# Nanobody side chains against a CPCC family protein

The target is a CPCC family cysteine-rich protein from Chryseobacterium.

Target sequence: MKDIFEFKASVDNDAYRFTEEIVDSFIAFIESKSVFWGGGYSENYIQGSICCDEKLYIDEEDLQNEIVAYFQKLNDNIEVEISIFGVPKIRFDYLQCFCCGYFTIEERGNYQICPVCFWEDDGGRELTKISSPNHMILKEGRENFSRFGACDERFVKYAIKNPEDKFKKGDL

Starting nanobody, numbered sequentially along the chain: EVQLVESGGGLVQAGGSLRLSCAASGSIFSIYFMGWYRQAPGKQRVVVASIIDADFIRYSNSVKGRFTISRDNAKNTVYLQMNSLKPEDTAVYYCWLWDIDYDKYWGQGTQVTVSS

In silico complex, binder last:
Amino acid sequence: MKDIFEFKASVDNDAYRFTEEIVDSFIAFIESKSVFWGGGYSENYIQGSICCDEKLYIDEEDLQNEIVAYFQKLNDNIEVEISIFGVPKIRFDYLQCFCCGYFTIEERGNYQICPVCFWEDDGGRELTKISSPNHMILKEGRENFSRFGACDERFVKYAIKNPEDKFKKGDL
Amino acid sequence: EVQLVESGGGLVQAGGSLRLSCAASGSIFSIYFMGWYRQAPGKQRVVVASIIDADFIRYSNSVKGRFTISRDNAKNTVYLQMNSLKPEDTAVYYCWLWDIDYDKYWGQGTQVTVSS
Repeated sequence: MKDIFEFKASVDNDAYRFTEEIVDSFIAFIESKSVFWGGGYSENYIQGSICCDEKLYIDEEDLQNEIVAYFQKLNDNIEVEISIFGVPKIRFDYLQCFCCGYFTIEERGNYQICPVCFWEDDGGRELTKISSPNHMILKEGRENFSRFGACDERFVKYAIKNPEDKFKKGDL
Repeated sequence: EVQLVESGGGLVQAGGSLRLSCAASGSIFSIYFMGWYRQAPGKQRVVVASIIDADFIRYSNSVKGRFTISRDNAKNTVYLQMNSLKPEDTAVYYCWLWDIDYDKYWGQGTQVTVSS
């Protein structure tokens, strides 16, 4: 089973109430679309996830529109919110930060600040060339990281412990 | 698990202003490091602004003095106030965050279009 999106249908207490019979009818509607609902309800809301067989193709936008229409036919005061499942935790093939050696950089030279050592990635790898955004040479940033756990002593207070639990580290 | 929802994009004439907001929901852990990047058609994503707290705020040179990043930790929300907009600022703007476990999240993006 794969989850494809979440929804919440809700009302003001004064406008409409979701009964057990209405929830049973909603379940029948959902299952007629070859998908399933997992979630909860009260008098004021029905909410949860829509899921399907991992091999099944579902036009998610069309299904979302059908769910919205279903609730709108029940009562004009029902608000339906559709949520894409949380922003995917994107597992990049991270590039190595040239300062601390941890693999934290999504794209070379786009000025991302390394979350471990706070080096701003300008794409430069020369040890003795001044890095404009960092206002120091890379060699100095590496020495600072070795001593303080950040590329600059001013950033030590922001350093989070145990980056090795989340990121690979390579030789520089 | 964590959802980021951007809002506030749109069409604006050069010299105008927009305020972007990005709300994080479903956060399990403290949000550590937040910011914005933008991507114009056919170009690489570029970090525009970053914030940890009032003492750690960074801007790209192209937006310094025009854009202001801020955050509301009680609401897990980051803002980008964009003033004196130029056609070159036209892009999809994405918010991003790192939590204290080094998990990174980003939103779906919001379009900003600046007409001359």

All structures and binding outcomes here are computed predictions, and none comes from an experiment.

## Y32→T + F56→A + Y102→G

The starting nanobody is our reference. Its Y32 lies against target F118 and I160, F56 against I113, F118, F155 and Y158, and Y102 against a patch including P115, I160 and F167. What happens when all three shrink?

Result: The predicted effect is strongly negative, and no reliable pose emerges. Losing the rings together probably removes too much nonpolar contact.

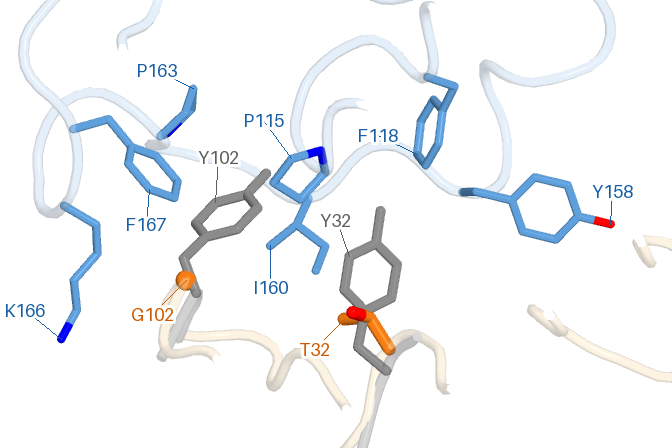
Y102→G and Y32→T overlaid on the reference pose near P115, F118 and I160, with old side chains gray, new ones orange and target residues blue. These views use one predicted model apiece and draw its polar contacts as dashes; a bond that most other predictions lack is treated as absent in the text.

## S50→W + K104→Y

Binder S50, in CDR2, grazes target I113, while K104, in CDR3, forms a salt bridge with E106. What do aromatic rings do here?

Result: The calculation strongly disfavors them. W50 rests on I113, but the salt bridge disappears, the binder shifts, and its Y32 leaves F118 and I160. Added bulk or lost charge could be responsible.

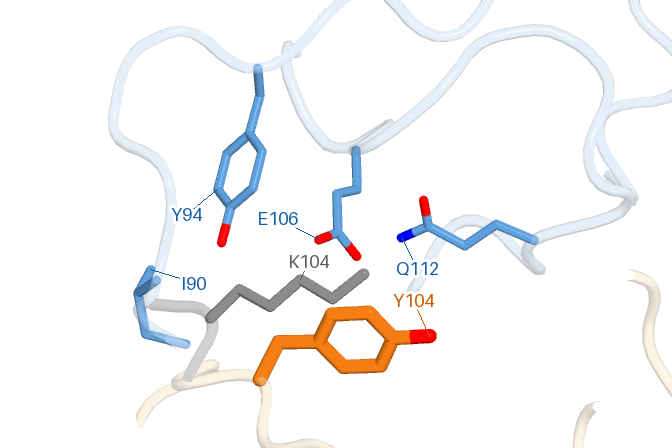
K104→Y beside target I90, Y94 and E106.

## I31→G + Y32→W + D101→I

In CDR1, binder I31 has no lasting contact, while Y32 hydrogen-bonds to the target backbone at P115 and Y158. D101, in CDR3, only brushes K166. How does this variant fare?

Result: It is predicted to be helpful and becomes the reference. W32 trades those hydrogen bonds for a broader ring against P115, F118 and I160. That may suit the nonpolar surface, though no swap is tested alone.

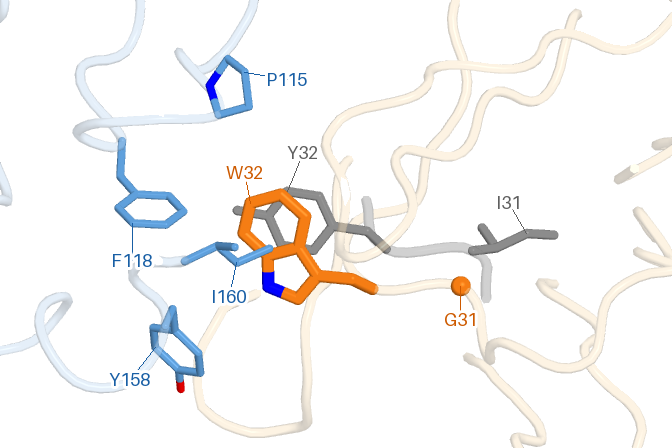
Y32→W and I31→G with target P115, F118, Y158 and I160.

## W32→Y + I101→Y

Binder W32 covers target P115, F118 and I160, and I101 skims K166. What if both become tyrosine?

Result: The predicted effect is negative, so the reference stands. Y32 hydrogen-bonds to the Y158 backbone but misses P115 and F118, while Y101 remains peripheral. This suggests that tryptophan's extra surface matters.

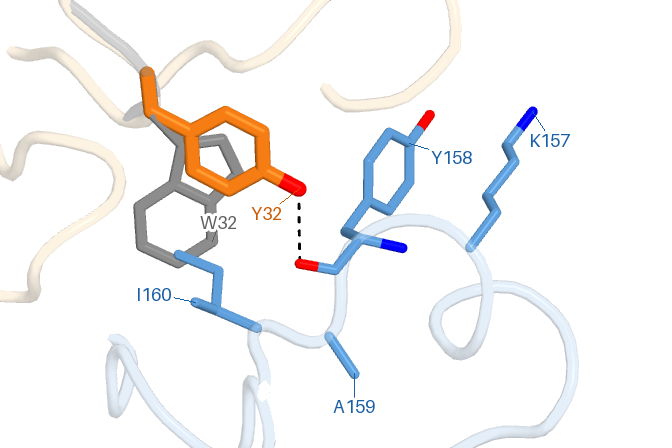
W32→Y near target Y158 and I160.

## F56→G + I100→L + Y102→M + D103→W

Binder F56 and Y102 each cover a nonpolar patch, I100 touches target I160, and D103 pairs with K166. What follows from replacing them all?

Result: The variant is predicted to be very harmful. G56 offers only a backbone hydrogen bond to Y158, L100 loses contact, M102 covers less than tyrosine, and W103 abandons the salt bridge for P88. Lost aromatic packing is a likely cause.

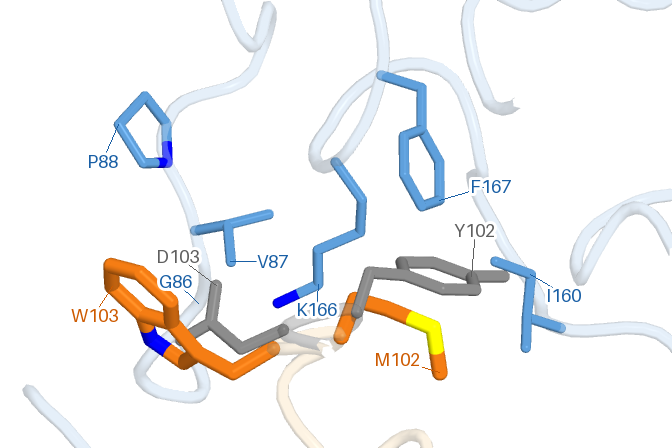
Y102→M and D103→W with target P88, I160, K166 and F167.

## I100→F + Y102→R

Binder I100 leans on target I160, and Y102 both covers the P115–F167 patch and hydrogen-bonds to the I160 backbone. How do a ring at 100 and a charge at 102 compare?

Result: The calculation disfavors the pair. F100 finds no stable partner, and R102 makes only a backbone hydrogen bond to K166. A charged chain seems a poor substitute on this largely nonpolar patch.

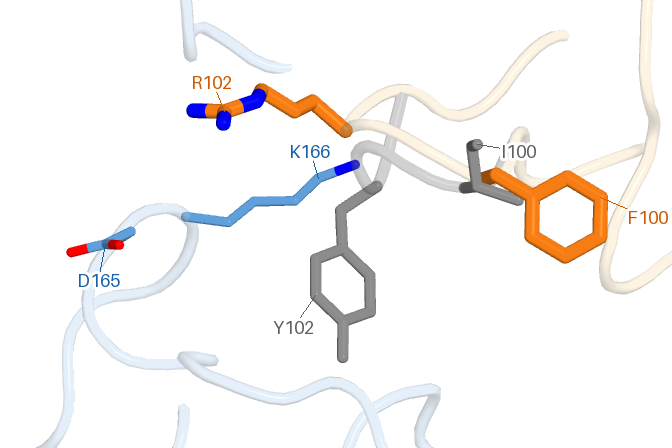
Y102→R and I100→F near target D165 and K166.

## F56→Y + I101→L

Binder F56 sits among target I113, F118, F155 and Y158, while I101 grazes K166. What do an added hydroxyl and a rearranged branch change?

Result: The predicted effect is strongly negative. Both residues keep the same partners, so the contacts do not explain it. Burying a hydroxyl among nonpolar groups is one possible cost.

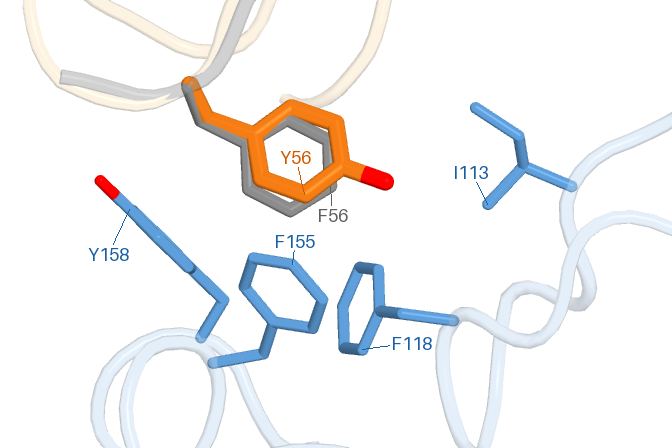
F56→Y among target I113, F118, F155 and Y158.

## D53→P + D55→T + Y102→F + K104→S

Binder D53 hydrogen-bonds to target Y158, and Y102 to the I160 backbone. D55 and K104 form salt bridges with K157 and E106. How much do these polar groups matter?

Result: The variant is strongly disfavored by the calculation and has no dependable pose. Lost polar pairings may contribute, as may proline's constraint on CDR2.

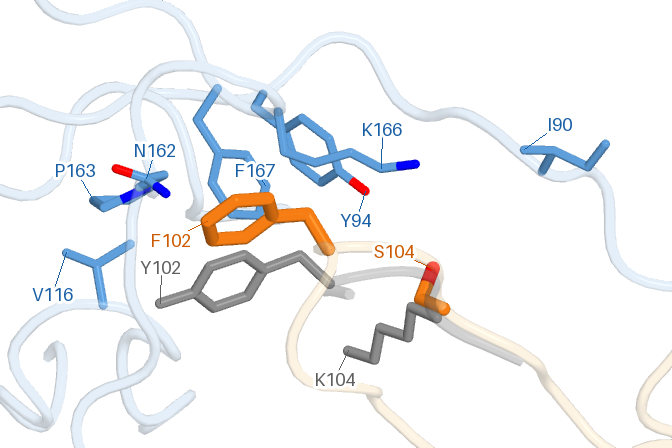
Y102→F and K104→S overlaid on the reference pose near target Y94, K166 and F167.

## F56→E + R58→E + I100→M

Binder F56 fills its aromatic pocket, R58 lies on target I113, and I100 touches I160. What do two acids and a methionine bring?

Result: They are predicted to be very harmful, leaving the pose uncertain. E56 would put a charge in a nonpolar pocket, and E58 might be repelled by nearby target E120.

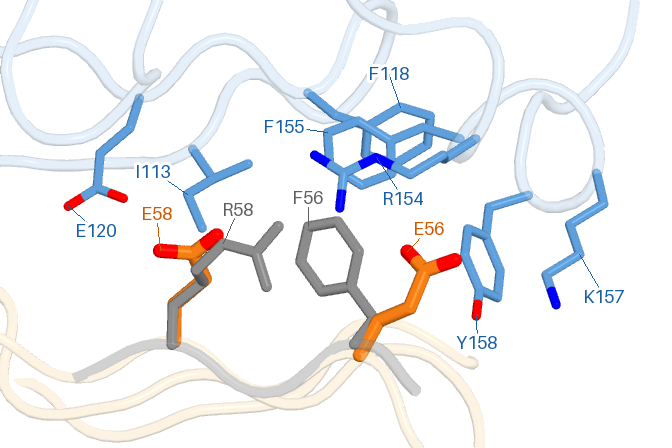
R58→E and F56→E overlaid on the reference pose near target I113, F118, E120 and F155.

## I101→L + D103→N

Binder I101 brushes target K166, and D103 forms a salt bridge with it. What comes of pairing leucine with a neutral amide?

Result: The calculation favors this variant, our new reference. N103 has no lasting contact, but the binder shifts, letting framework R45 pair with E107 and Q44 bond to the R108 backbone, which may compensate. L101's presence here also suggests that F56→Y drove the earlier loss.

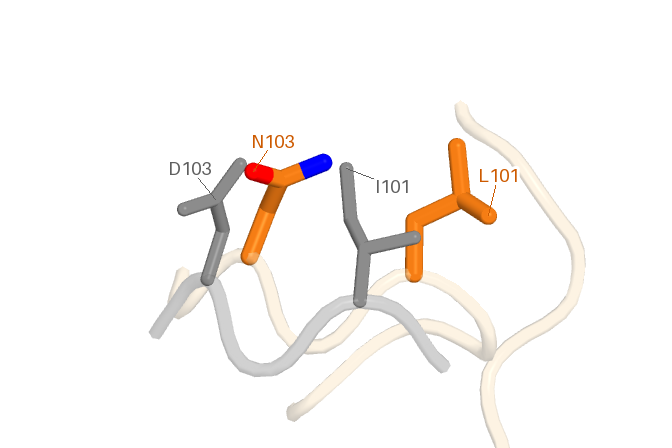
D103→N and I101→L, with no target residue close enough to draw.

## S50→T + D53→W + F56→I

In CDR2, binder S50 skims target I113, D53 hydrogen-bonds to Y158, and F56 occupies the neighboring pocket. How does this reshaped loop fare?

Result: The predicted effect is strongly negative. T50 reaches I113, but W53 loses the hydrogen bond, I56 misses I113 and F118, and D55 parts from K157. Isoleucine probably underfills the pocket.

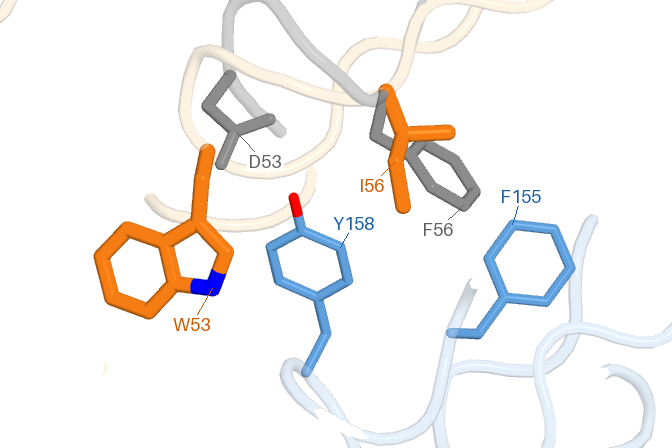
F56→I and D53→W against target F155 and Y158.

## I52→Q + F56→D

Binder I52 and F56 both press against target F118 and Y158. What if they turn polar?

Result: The calculation strongly disfavors this and finds no trustworthy pose. An amide and an acid would presumably shed water here without gaining good partners.

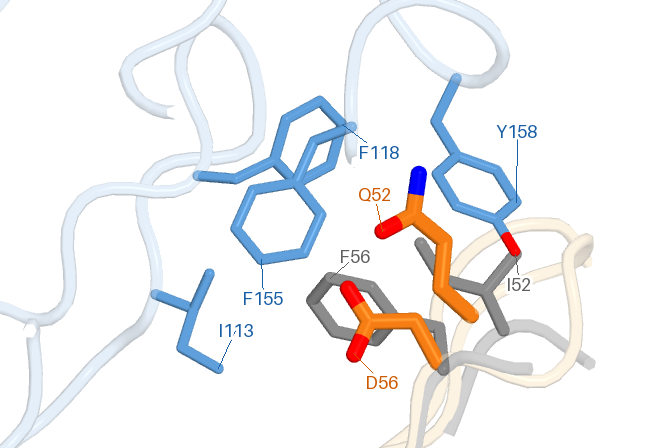
F56→D and I52→Q overlaid on the reference pose near target I113, F118, F155 and Y158.

## F33→W + D55→Y

Binder F33, in CDR1, rests on target I113 and P115, while D55 pairs with K157. What do larger side chains do?

Result: They are predicted to be very harmful. W33 adds contact with C114 and F118, yet Y55 forfeits the salt bridge and binder Y102 slips off F167. Crowding or the missing charge may outweigh the added contact.

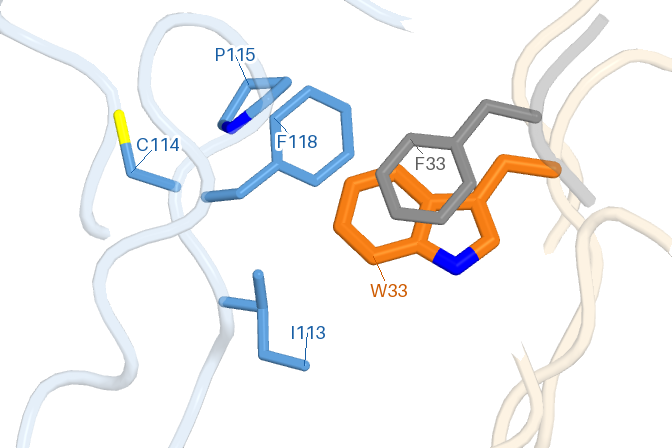
F33→W against target I113, C114, P115 and F118.

## W32→D + F33→I

In the current reference, binder W32 touches target F118, and F33 touches I113 and P115. How does CDR1 fare without these rings?

Result: The predicted effect is strongly negative. I33 moves onto P115 and F118, but D32 holds no stable contact. A small acid probably cannot replace tryptophan's nonpolar face.

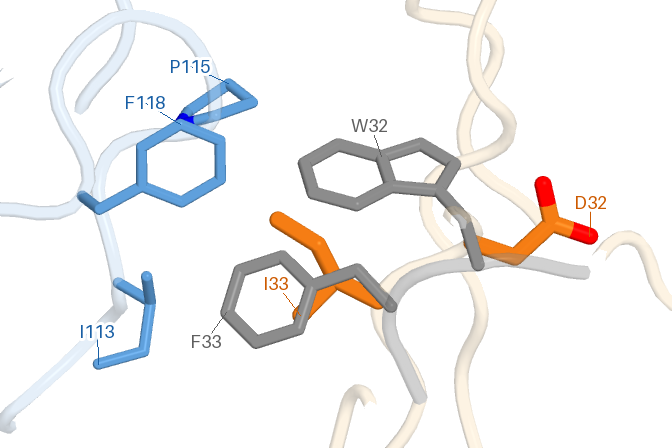
F33→I and W32→D near target I113, P115 and F118.

## D53→E + F56→L + R58→G

Binder D53 hydrogen-bonds to target Y158, while F56 and R58 share I113. What follows from lengthening the acid and trimming the others?

Result: The variant is strongly disfavored by the calculation. E53 loses the hydrogen bond, L56 reaches only F155 and Y158, and G58 loses contact. Framework V47 also loses its backbone bond to N110. Leucine, like isoleucine, seems a poor match for the pocket.

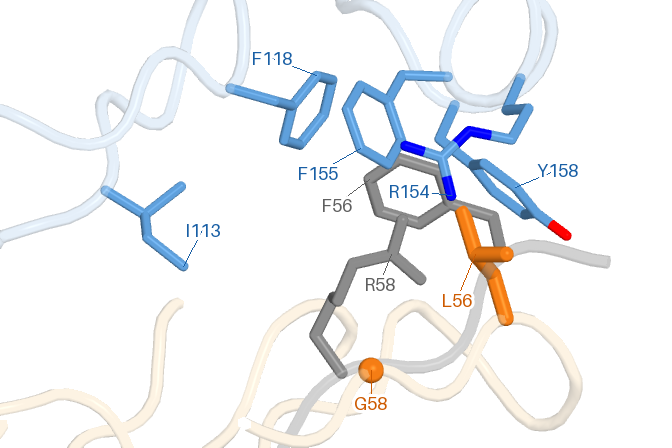
F56→L and R58→G near target I113, F118, F155 and Y158.

## I52→F + L101→Q

Binder I52 lies on target F118 and Y158, and L101 grazes K166. What do a ring and an amide offer?

Result: The pair is predicted to be very harmful. Both keep their partners, but the binder shifts and its F33 leaves P115. F52 may be too bulky, although the contacts give no clear explanation.

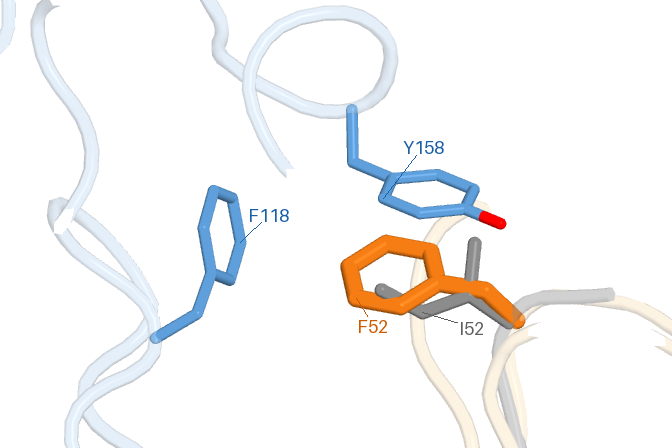
I52→F against target F118 and Y158.

## F33→M + R58→I + I100→N + L101→I

Binder F33 and R58 both touch target I113. I100 now lacks a steady partner, and L101 skims K166. How does this combination compare?

Result: The predicted effect is positive, and all four swaps are kept. M33 meets I113 and F118, I58 stays on I113, and N100 brushes I160. Binder W32 regains I160 and bonds to the Y158 backbone. Flexible methionine and uncharged isoleucine may fit better, but their contributions cannot be separated.

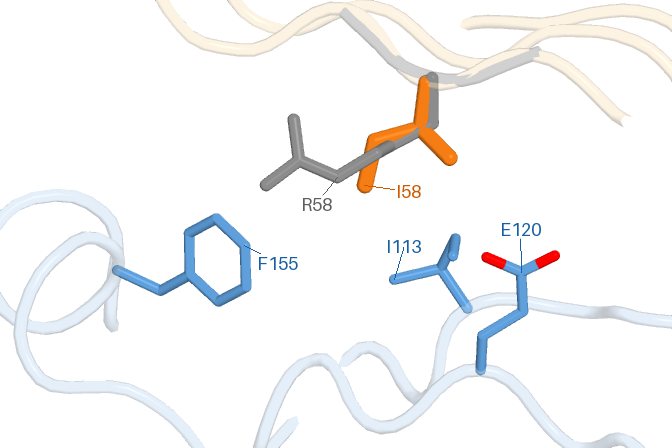
R58→I near target I113, E120 and F155.

## What this target wants from a binder

The best design carries I31→G + Y32→W + F33→M + R58→I + I100→N + D101→I + D103→N. The calculation strongly favors it over the start and is confident in its interface.

Final sequence: EVQLVESGGGLVQAGGSLRLSCAASGSIFSGWMMGWYRQAPGKQRVVVASIIDADFIIYSNSVKGRFTISRDNAKNTVYLQMNSLKPEDTAVYYCWLWDNIYNKYWGQGTQVTVSS

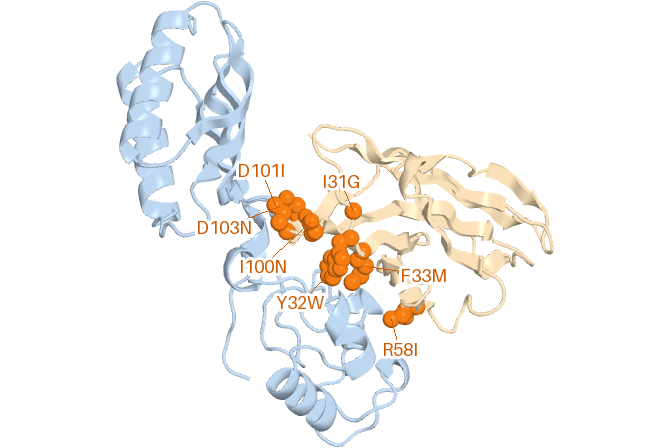
The final complex, with the target pale blue, the binder pale orange and changed side chains as orange spheres.

The predictions favor aromatic anchors on the binder: W32 over target P115, F118 and I160, F56 among I113, F118, F155 and Y158, and Y102 across the P115–F167 patch. Binder W98, never varied, also covers P115 and F167. Medium-sized nonpolar side chains at 33, 52 and 58 complete the packing.

Around this core, the favored design keeps binder D53 bonded to target Y158, R45 paired with E107, K104 with E106, and V47 backbone-bonded to N110. Neutral N103 ends up hydrogen-bonding to K166 and the G86 backbone, while positions 31, 100 and 101 make little contact.

The predictions argue against shrinking or charging the anchors, and every variant replacing F56 is strongly disfavored. Larger rings at 33, 50, 52, 53 or 55 also appear only in disfavored variants. Because swaps always come in groups, these preferences remain inferences.